Tuning a minibinder against a Nocardia DUF6841 protein

The target was a DUF6841 domain-containing protein from Nocardia.

Target sequence: MNTSSTTELTTQISRWYESYLEALPGLLTGDLPTLFDYFAVPMLSVSSSGAVTLRNAAEVVNGYVTMFEAAHEAKRRRGVECGHTIRILNARAATISATWEWHDDDGNALAKIPYETLLADSGDGWRIVVITQLDPDLDAAVSPITLQSPSVRLGS

Starting binder sequence: SKEERKEKDKALLEAILRIYKEGDEDEKRTLKELVEKAKKEEGVSEEDAEKVKKLFARYGAPEDTVFSALENLKDLRILVEVVIRRVEKLP

The predicted pose of the binder on its target:
């Protein structure tokens, strides 16, 4: 990348994500206009239940509130970000892999959900264009990660 | 443009939120009547359109933003209903 290094782009995405995390408590409690600073119109939402295209602003807001209503019914009141990884795809696209732990009002952990988000910059700044909720049971069923350090010698 | 569209969407949504949270009973009724007309696939008279434009302007939505929203009454209905659901059902 001649005009923007991977390091520079990673810094941009990190700052975008920090801004998103700062806005998220308001988004989760009904600061609906702020959605358009972080979510694209149109966008795609994907889960094991299917893919939903949100084609205009009304559909994006309705999709968000519907998801928020479902979370509220499930007693998920707070989210704690447990870690994330940024991957730069090109100068206009990046992914953020993040795991969120959802808590009730008493602080009990109810769910731990990994998400994959695709960010794009279409000329008006970075926005989420795809959000994918991963199935943690599917990751557990695939295989455990076996760690090996073949390039490091630790003995005498 | 995308930026112009985004600003219009934000202004419209903010006005709906403020009307429902801060508005008097007549103002809230105007929004509810608009939703009912949209459900019945009825048009909005010129007089009702002016009433809606004045209401939204009081809450910060420019006339051209409201005009565009009135041309797409189905989407405006969804936004108003979503705000009502959020305010009434969630803390």
């Amino acid at each position: 990348m001649n005009t923007s290094s991977t390091t520079e782009l990673t810094t941009q995405i990190s700052r975008w994500y920090e801004s998103y995390l700062e806005a998220l408590p308001g988004l989760l409690t009904g600061d609906l206009p702020t959605l358009f600073d972080y979510f694209a119109v149109p966008m795609l939402s994907v889960s094991s239940s299917g893919a939903v295209t949100l084609r205009n602003a009304a559909e994006v807001v309705n999709g968000y509130v519907t998801m928020f209503e479902a979370a509220h019914e499930a007693k998920r009141r707070r989210g704690v970000e447990c870690g994330h990884t940024i991957r730069i795809l090109n100068a206009r696209a990046a992914t953020i892999s993040a795991t969120w732990e959802w808590h009730d009002d008493d602080g009990n952990a109810l769910a731990k959900i990994p998400y994959e988000t695709l960010l794009a910059d279409s000329g008006d700044g970075w926005r989420i264009v795809v959000i994918t909720q991963l199935d943690p049971d599917l990751d557990a069923a695939v295989s455990p990660i076996t760690l090996q350090s073949p390039s490091v010698r630790l003995g005498s | 443009s995308k930026e112009e569209r985004k600003e219009k969407d934000k202004a419209l949504l903010e006005a709906i939120l403020r009307i429902y949270k801060e508005g008097d009973e007549d103002e809230k009724r105007t929004l509810k009547e608009l939703v009912e007309k949209a459900k019945k696939e009825e048009g909005v008279s010129e007089e009702d359109a002016e009433k809606v434009k004045k209401l939204f302007a009081r809450y910060g939505a420019p006339e051209d933003t409201v005009f565009s929203a009135l041309e797409n009454l189905k989407d405006l209905r969804i936004l108003v209903e979503v705000v009502i659901r959020r305010v009434e059902k969630l803390p």

Nothing was measured in a laboratory: every structure and outcome was a computed prediction.

The first mutant made two helix 1 substitutions, K to S at position 2 and L to V at position 13, and predicted affinity improved over the start. Position 2 moved its hydrogen bonding from target S122 to D124, which the binder's E3 also engaged. The shorter valine lost target V61 but kept L32, P33 and F36. Either change could have helped, and both were carried forward.

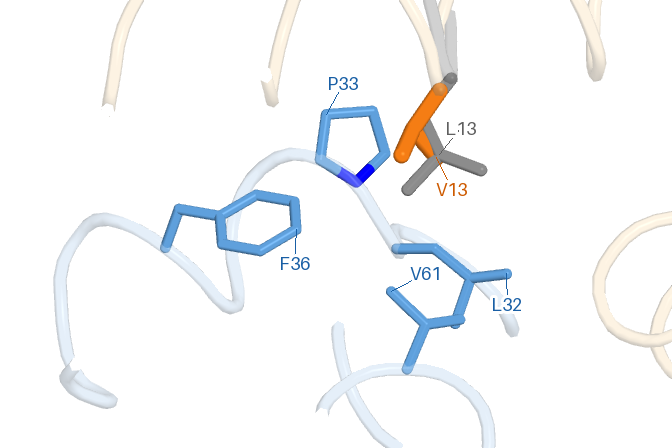
L to V at position 13, with the old side chain gray, the new one orange, and target L32, P33, F36 and V61 blue. In every panel, a dashed line is a polar contact in that particular model; only those that persist from model to model count as bonds in the text.

Under S to K at position 2, Y to L at position 20 and V to I at position 82, the predicted interface became far weaker than in the best design so far. Lysine abandoned target D124 for S122, while position 20 made no lasting contact in either form. In helix 5, isoleucine kept target N62 and V65 but lost V61 despite being larger.

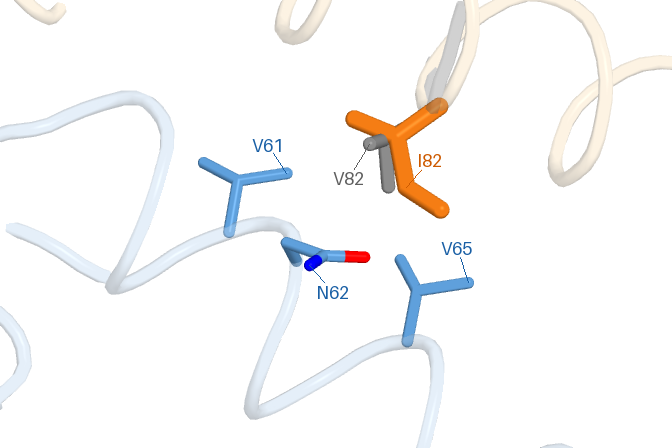
V to I at position 82, with target V61, N62 and V65.

The sequence containing D to S at position 9, V to M at position 82 and R to I at position 86 was predicted to bind far more loosely. The aspartate had rested against target F36 and A57, and the valine against V61, N62 and V65. The arginine had hydrogen-bonded to the backbone of target L28, which an isoleucine side chain cannot do. The mutant could not be placed reliably, so its contacts were unknown.

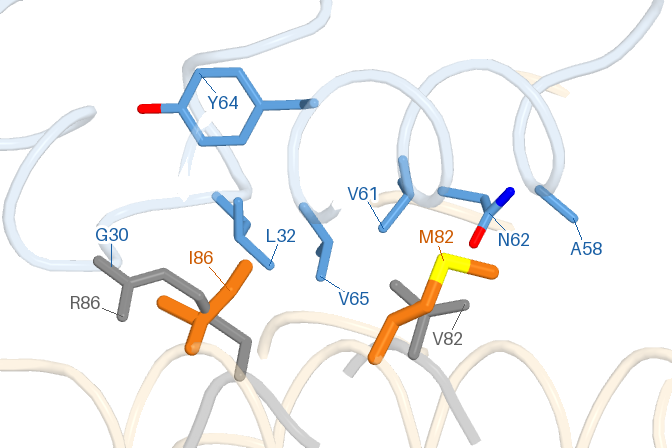
R to I at position 86 and V to M at position 82, with target residues including L32, V61 and V65.

With K to R at position 6, D to E at position 75 and V to A at position 82, predicted affinity rose greatly. In helix 1, arginine kept target F36 and switched the salt bridge from D37 to D124. In helix 5, glutamate added packing to the hydrogen bond with target N56. Alanine gave up target V65, while the binder's R85 gained hydrogen bonds to target N62 and T66. A smaller residue may have let the helix settle better, though no substitution was isolated. All three were kept.

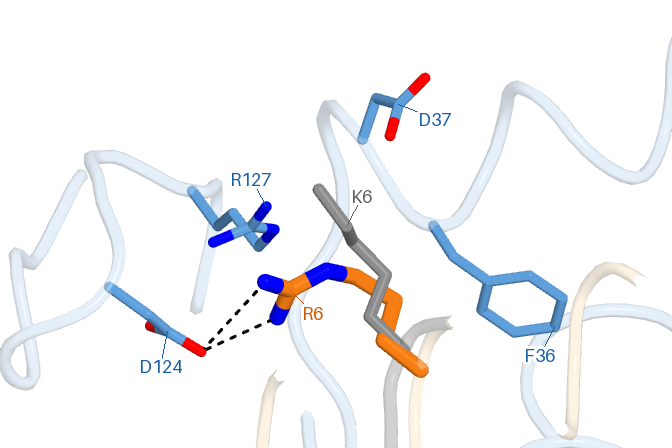
K to R at position 6, with target F36, D37, D124 and R127.

Under R to L at position 6, E to Q at position 75 and V to I at position 83, the modelled interface was about as strong as before. Leucine kept target F36, losing both the D124 salt bridge and the nearness to positively charged R127, effects that may have offset each other. Glutamine preserved the hydrogen bond to target N56, and isoleucine only grazed L32 and V61. None was adopted.

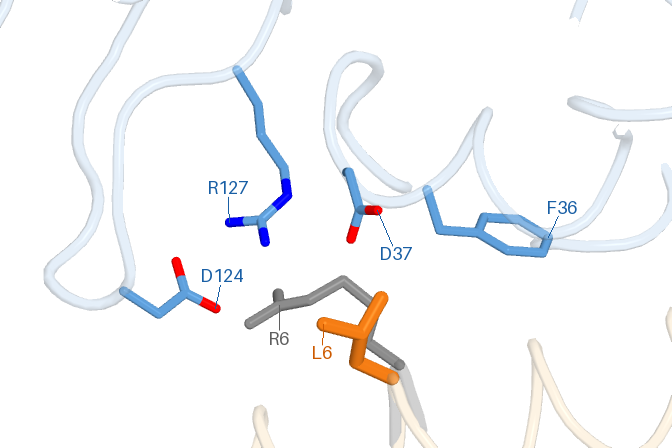
R to L at position 6, with target F36, D37, D124 and R127.

The mutant with R to K at position 6, K to N at position 10 and E to V at position 75 was expected to bind far more loosely. No trustworthy complex emerged. The binder's K10 had lain against target P33 and F36 and paired with D37. Asparagine lacks that charge, and valine cannot replace the hydrogen bond to target N56, so lost polar contacts were a plausible cause.

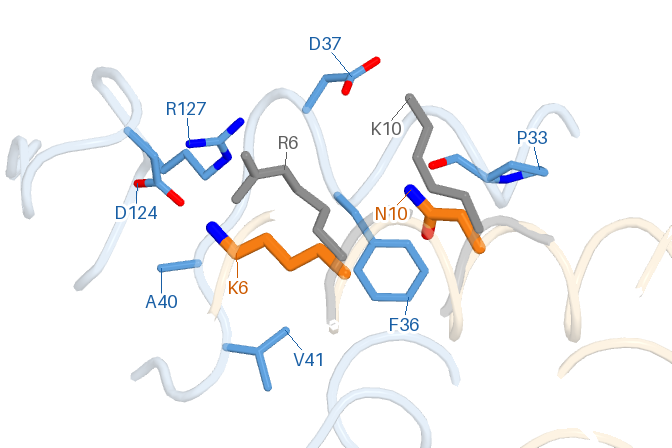
K to N at position 10 and R to K at position 6, overlaid on the earlier pose, with target residues including P33, F36 and D37.

For E to D at position 75, A to I at position 82 and R to Y at position 85, all in helix 5, computed affinity fell far below that of the best design so far. Aspartate still hydrogen-bonded to target N56 but sat near the like charge of E59. Isoleucine added contact with target V65, yet the binder's V83 and R86 lost some of their packing. Tyrosine made no lasting contact where arginine had bonded to target N62, T66 and E69. Losing that polar network probably mattered, and the extra bulk at position 82 may have contributed.

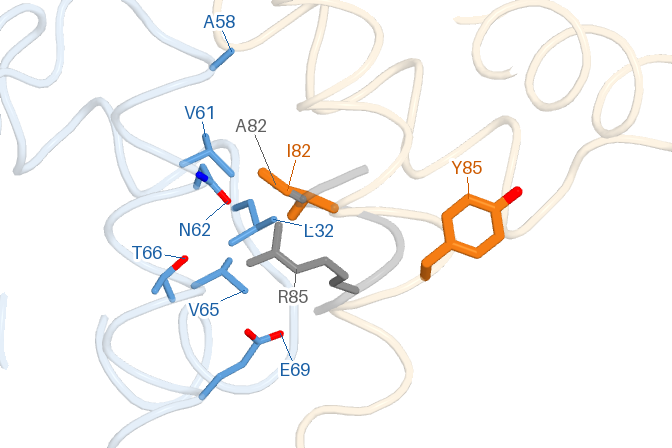
A to I at position 82 and R to Y at position 85, with target residues including V61, N62, V65, T66 and E69.

Under R to K at position 6 and L to R at position 79, the predicted interface became much weaker. The binding arrangement was uncertain. In helix 5, leucine had covered target A58 and V61, a nonpolar patch probably ill suited to a charge. Lysine at position 6 had been compatible with earlier complexes, which cast more suspicion on position 79.

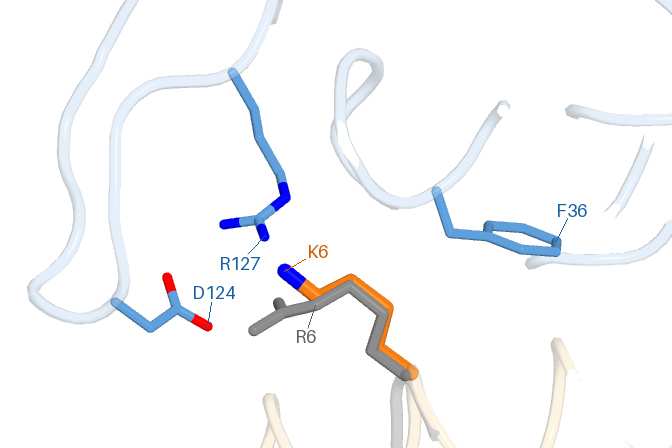
R to K at position 6, overlaid on the earlier pose, with target F36, D124 and R127.

The sequence containing R to Q at position 6, K to Y at position 10 and A to L at position 82 was predicted to bind much more loosely. With no dependable model of this complex, only the old contacts offered clues. The helix 1 substitutions removed the charges that had paired with target D124 and D37, and leucine may have been too large for the space alanine had occupied against V61 and N62.

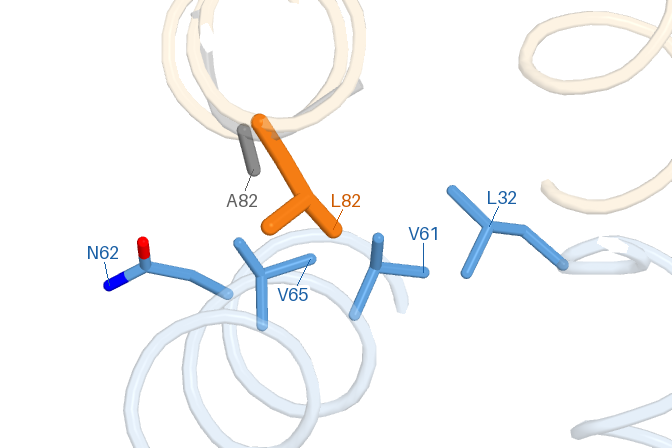
A to L at position 82, overlaid on the earlier pose, with target L32, V61, N62 and V65.

With L to Y at position 17, D to E at position 26 and R to Y at position 86, predicted affinity improved over the best design so far. Tyrosine at position 86 kept the arginine's packing against target G30, L32, V65 and F68, exchanged T29 for Y64, and hydrogen-bonded to the backbone of L27 and G30 instead of L28. An aromatic ring tipped with a hydroxyl plausibly suited this nonpolar patch edged by backbone groups. In helix 1, position 17 shifted from target P33 to G30, while position 26, in helix 2, had no persistent contact before or after. The contacts pointed toward position 86 without proving it responsible, and all three substitutions were carried forward.

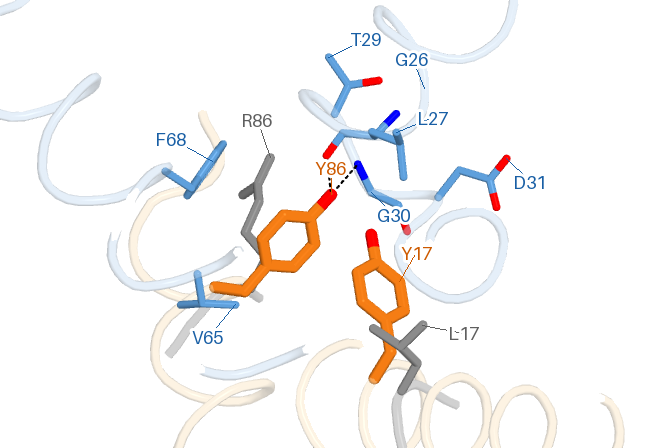
R to Y at position 86 and L to Y at position 17, with target residues including L27, G30, V65 and F68.

Under R to K at position 6 and R to Y at position 85, the modelled interface became weaker. Lysine stayed on target F36 but paired with D37 instead of D124. Tyrosine still lay against target V65 and E69, but a hydrogen bond replaced the salt bridge to E69, and the bonds to N62 and T66 disappeared. A single hydroxyl probably could not stand in for arginine's charged group, which can serve several partners at once, although position 6 may have shared in the loss.

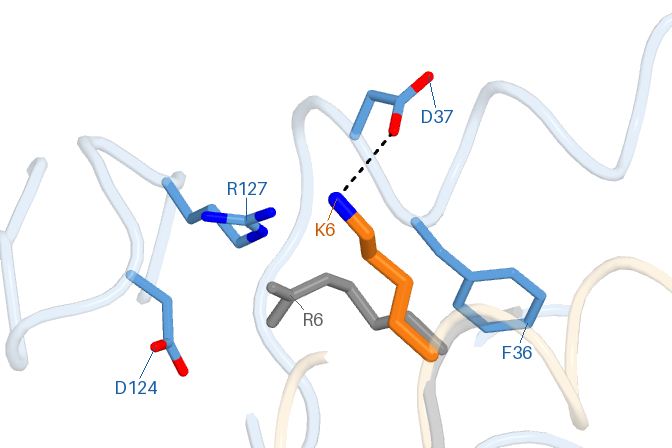
R to K at position 6, with target F36, D37, D124 and R127.

The mutant containing E to P at position 75, R to H at position 85 and L to F at position 90 was expected to bind more loosely. Proline lost the hydrogen bond to target N56 and only brushed N56 and A58. Histidine, shorter than arginine, reached target E69 but no longer N62, V65 or T66. In the loop after helix 5, phenylalanine lay against target F68, E69 and H72, where leucine had touched T29 and G30. This new packing apparently did not make up for the lost polar contacts.

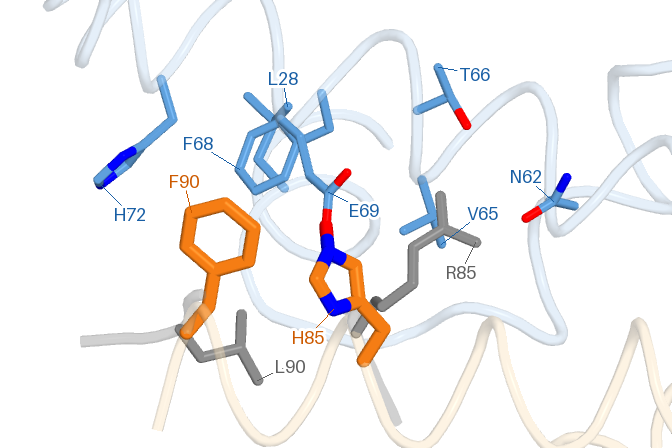
R to H at position 85 and L to F at position 90, with target residues including N62, T66, F68, E69 and H72.

With D to V at position 9 and Y to T at position 17, predicted affinity stayed about level with the best design so far. Valine touched target F36 and A57 just as aspartate had, suggesting that position 9 did not need a charge. Threonine lost the contact with target G30, so the tyrosine there may have contributed little, unless the two changes cancelled. Neither was kept.

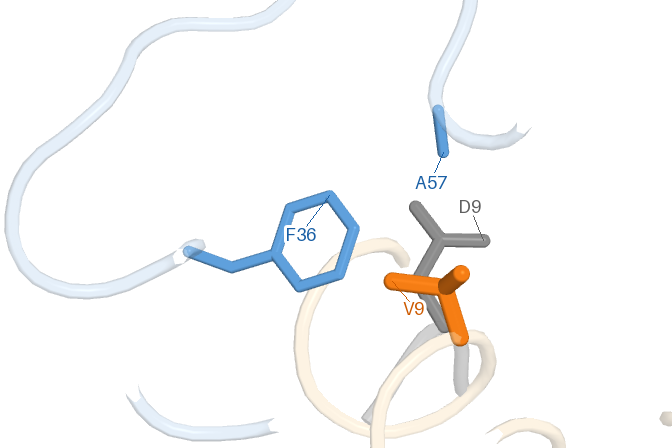
D to V at position 9, with target F36 and A57.

Under R to K at position 6, A to V at position 82 and R to V at position 85, the computed interface became weaker. Lysine again traded target D124 for D37. Valine at position 82 kept target V61 and N62 but lost V65, which alanine touched in the best design so far. Valine at position 85 preserved the packing against target V65 and E69 but none of the polar bonds, hinting that packing alone was not enough there.

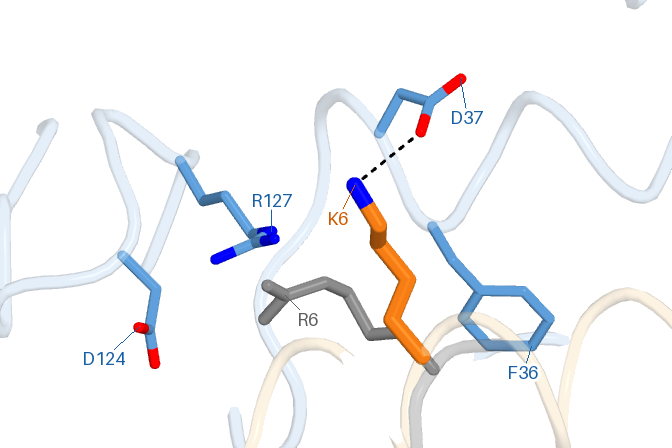
R to K at position 6, with target F36, D37, D124 and R127.

The sequence containing R to K at position 6, V to A at position 13 and Y to R at position 86 was predicted to bind far more loosely. Its placement on the target was unresolved. Alanine offered less surface to target L32, P33 and F36, and arginine removed the ring that had lain against Y64, V65 and F68. Since the binder's K6 and R86 had both appeared in earlier complexes, position 13 was a reasonable suspect, as was the combination.

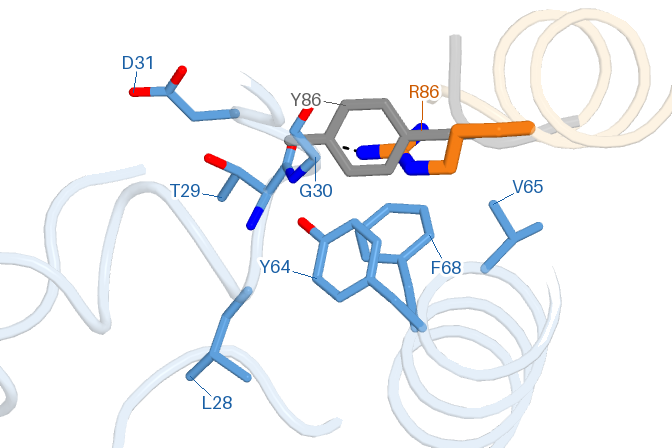
Y to R at position 86, with target residues including G30, Y64, V65 and F68.

The best design overall was the tenth mutant, predicted to bind far more tightly than the start through a confidently modelled interface. Its new residues were S2, R6, V13, Y17, E26, E75, A82 and Y86.

Final binder sequence: SSEERREKDKALVEAIYRIYKEGDEEEKRTLKELVEKAKKEEGVSEEDAEKVKKLFARYGAPEDTVFSALENLKELRILVEAVIRYVEKLP

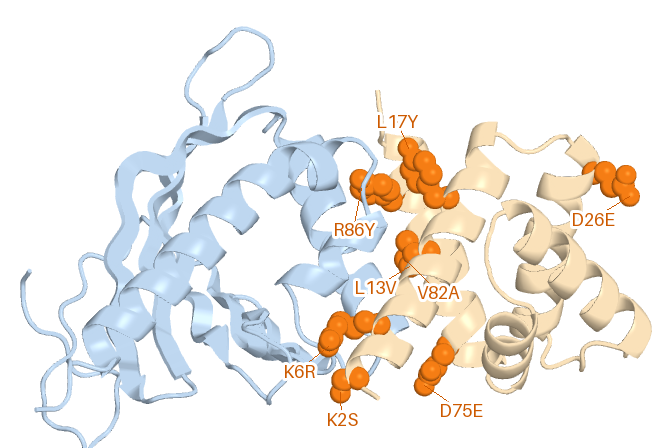
The whole final complex, with the target pale blue, the binder pale orange, and side chains that differ from the start as orange spheres.

Against this target, the predictions favored an interface carried by binder helices 1 and 5, though each preference was inferred from substitutions made in groups. In helix 1, they favored valine at position 13 against target L32, P33 and F36, and lysine at position 10 to pair with target D37. Arginine at position 6 reached target D124, but leucine there was tolerated, as were changes at positions 9 and 17.

In helix 5, they favored glutamate or glutamine at position 75 to hydrogen-bond with target N56, nonpolar leucine at position 79 over target A58 and V61, and small alanine at position 82. Arginine at position 85 linked target N62, T66 and E69, and tyrosine at position 86 combined aromatic packing with bonds to the target backbone. The changes to avoid, seen only in mutants predicted to bind more weakly, were removing the charge at position 10, shrinking position 13 to alanine, placing a nonpolar residue at position 75 or a charge at position 79, enlarging position 82, and replacing the arginine at position 85.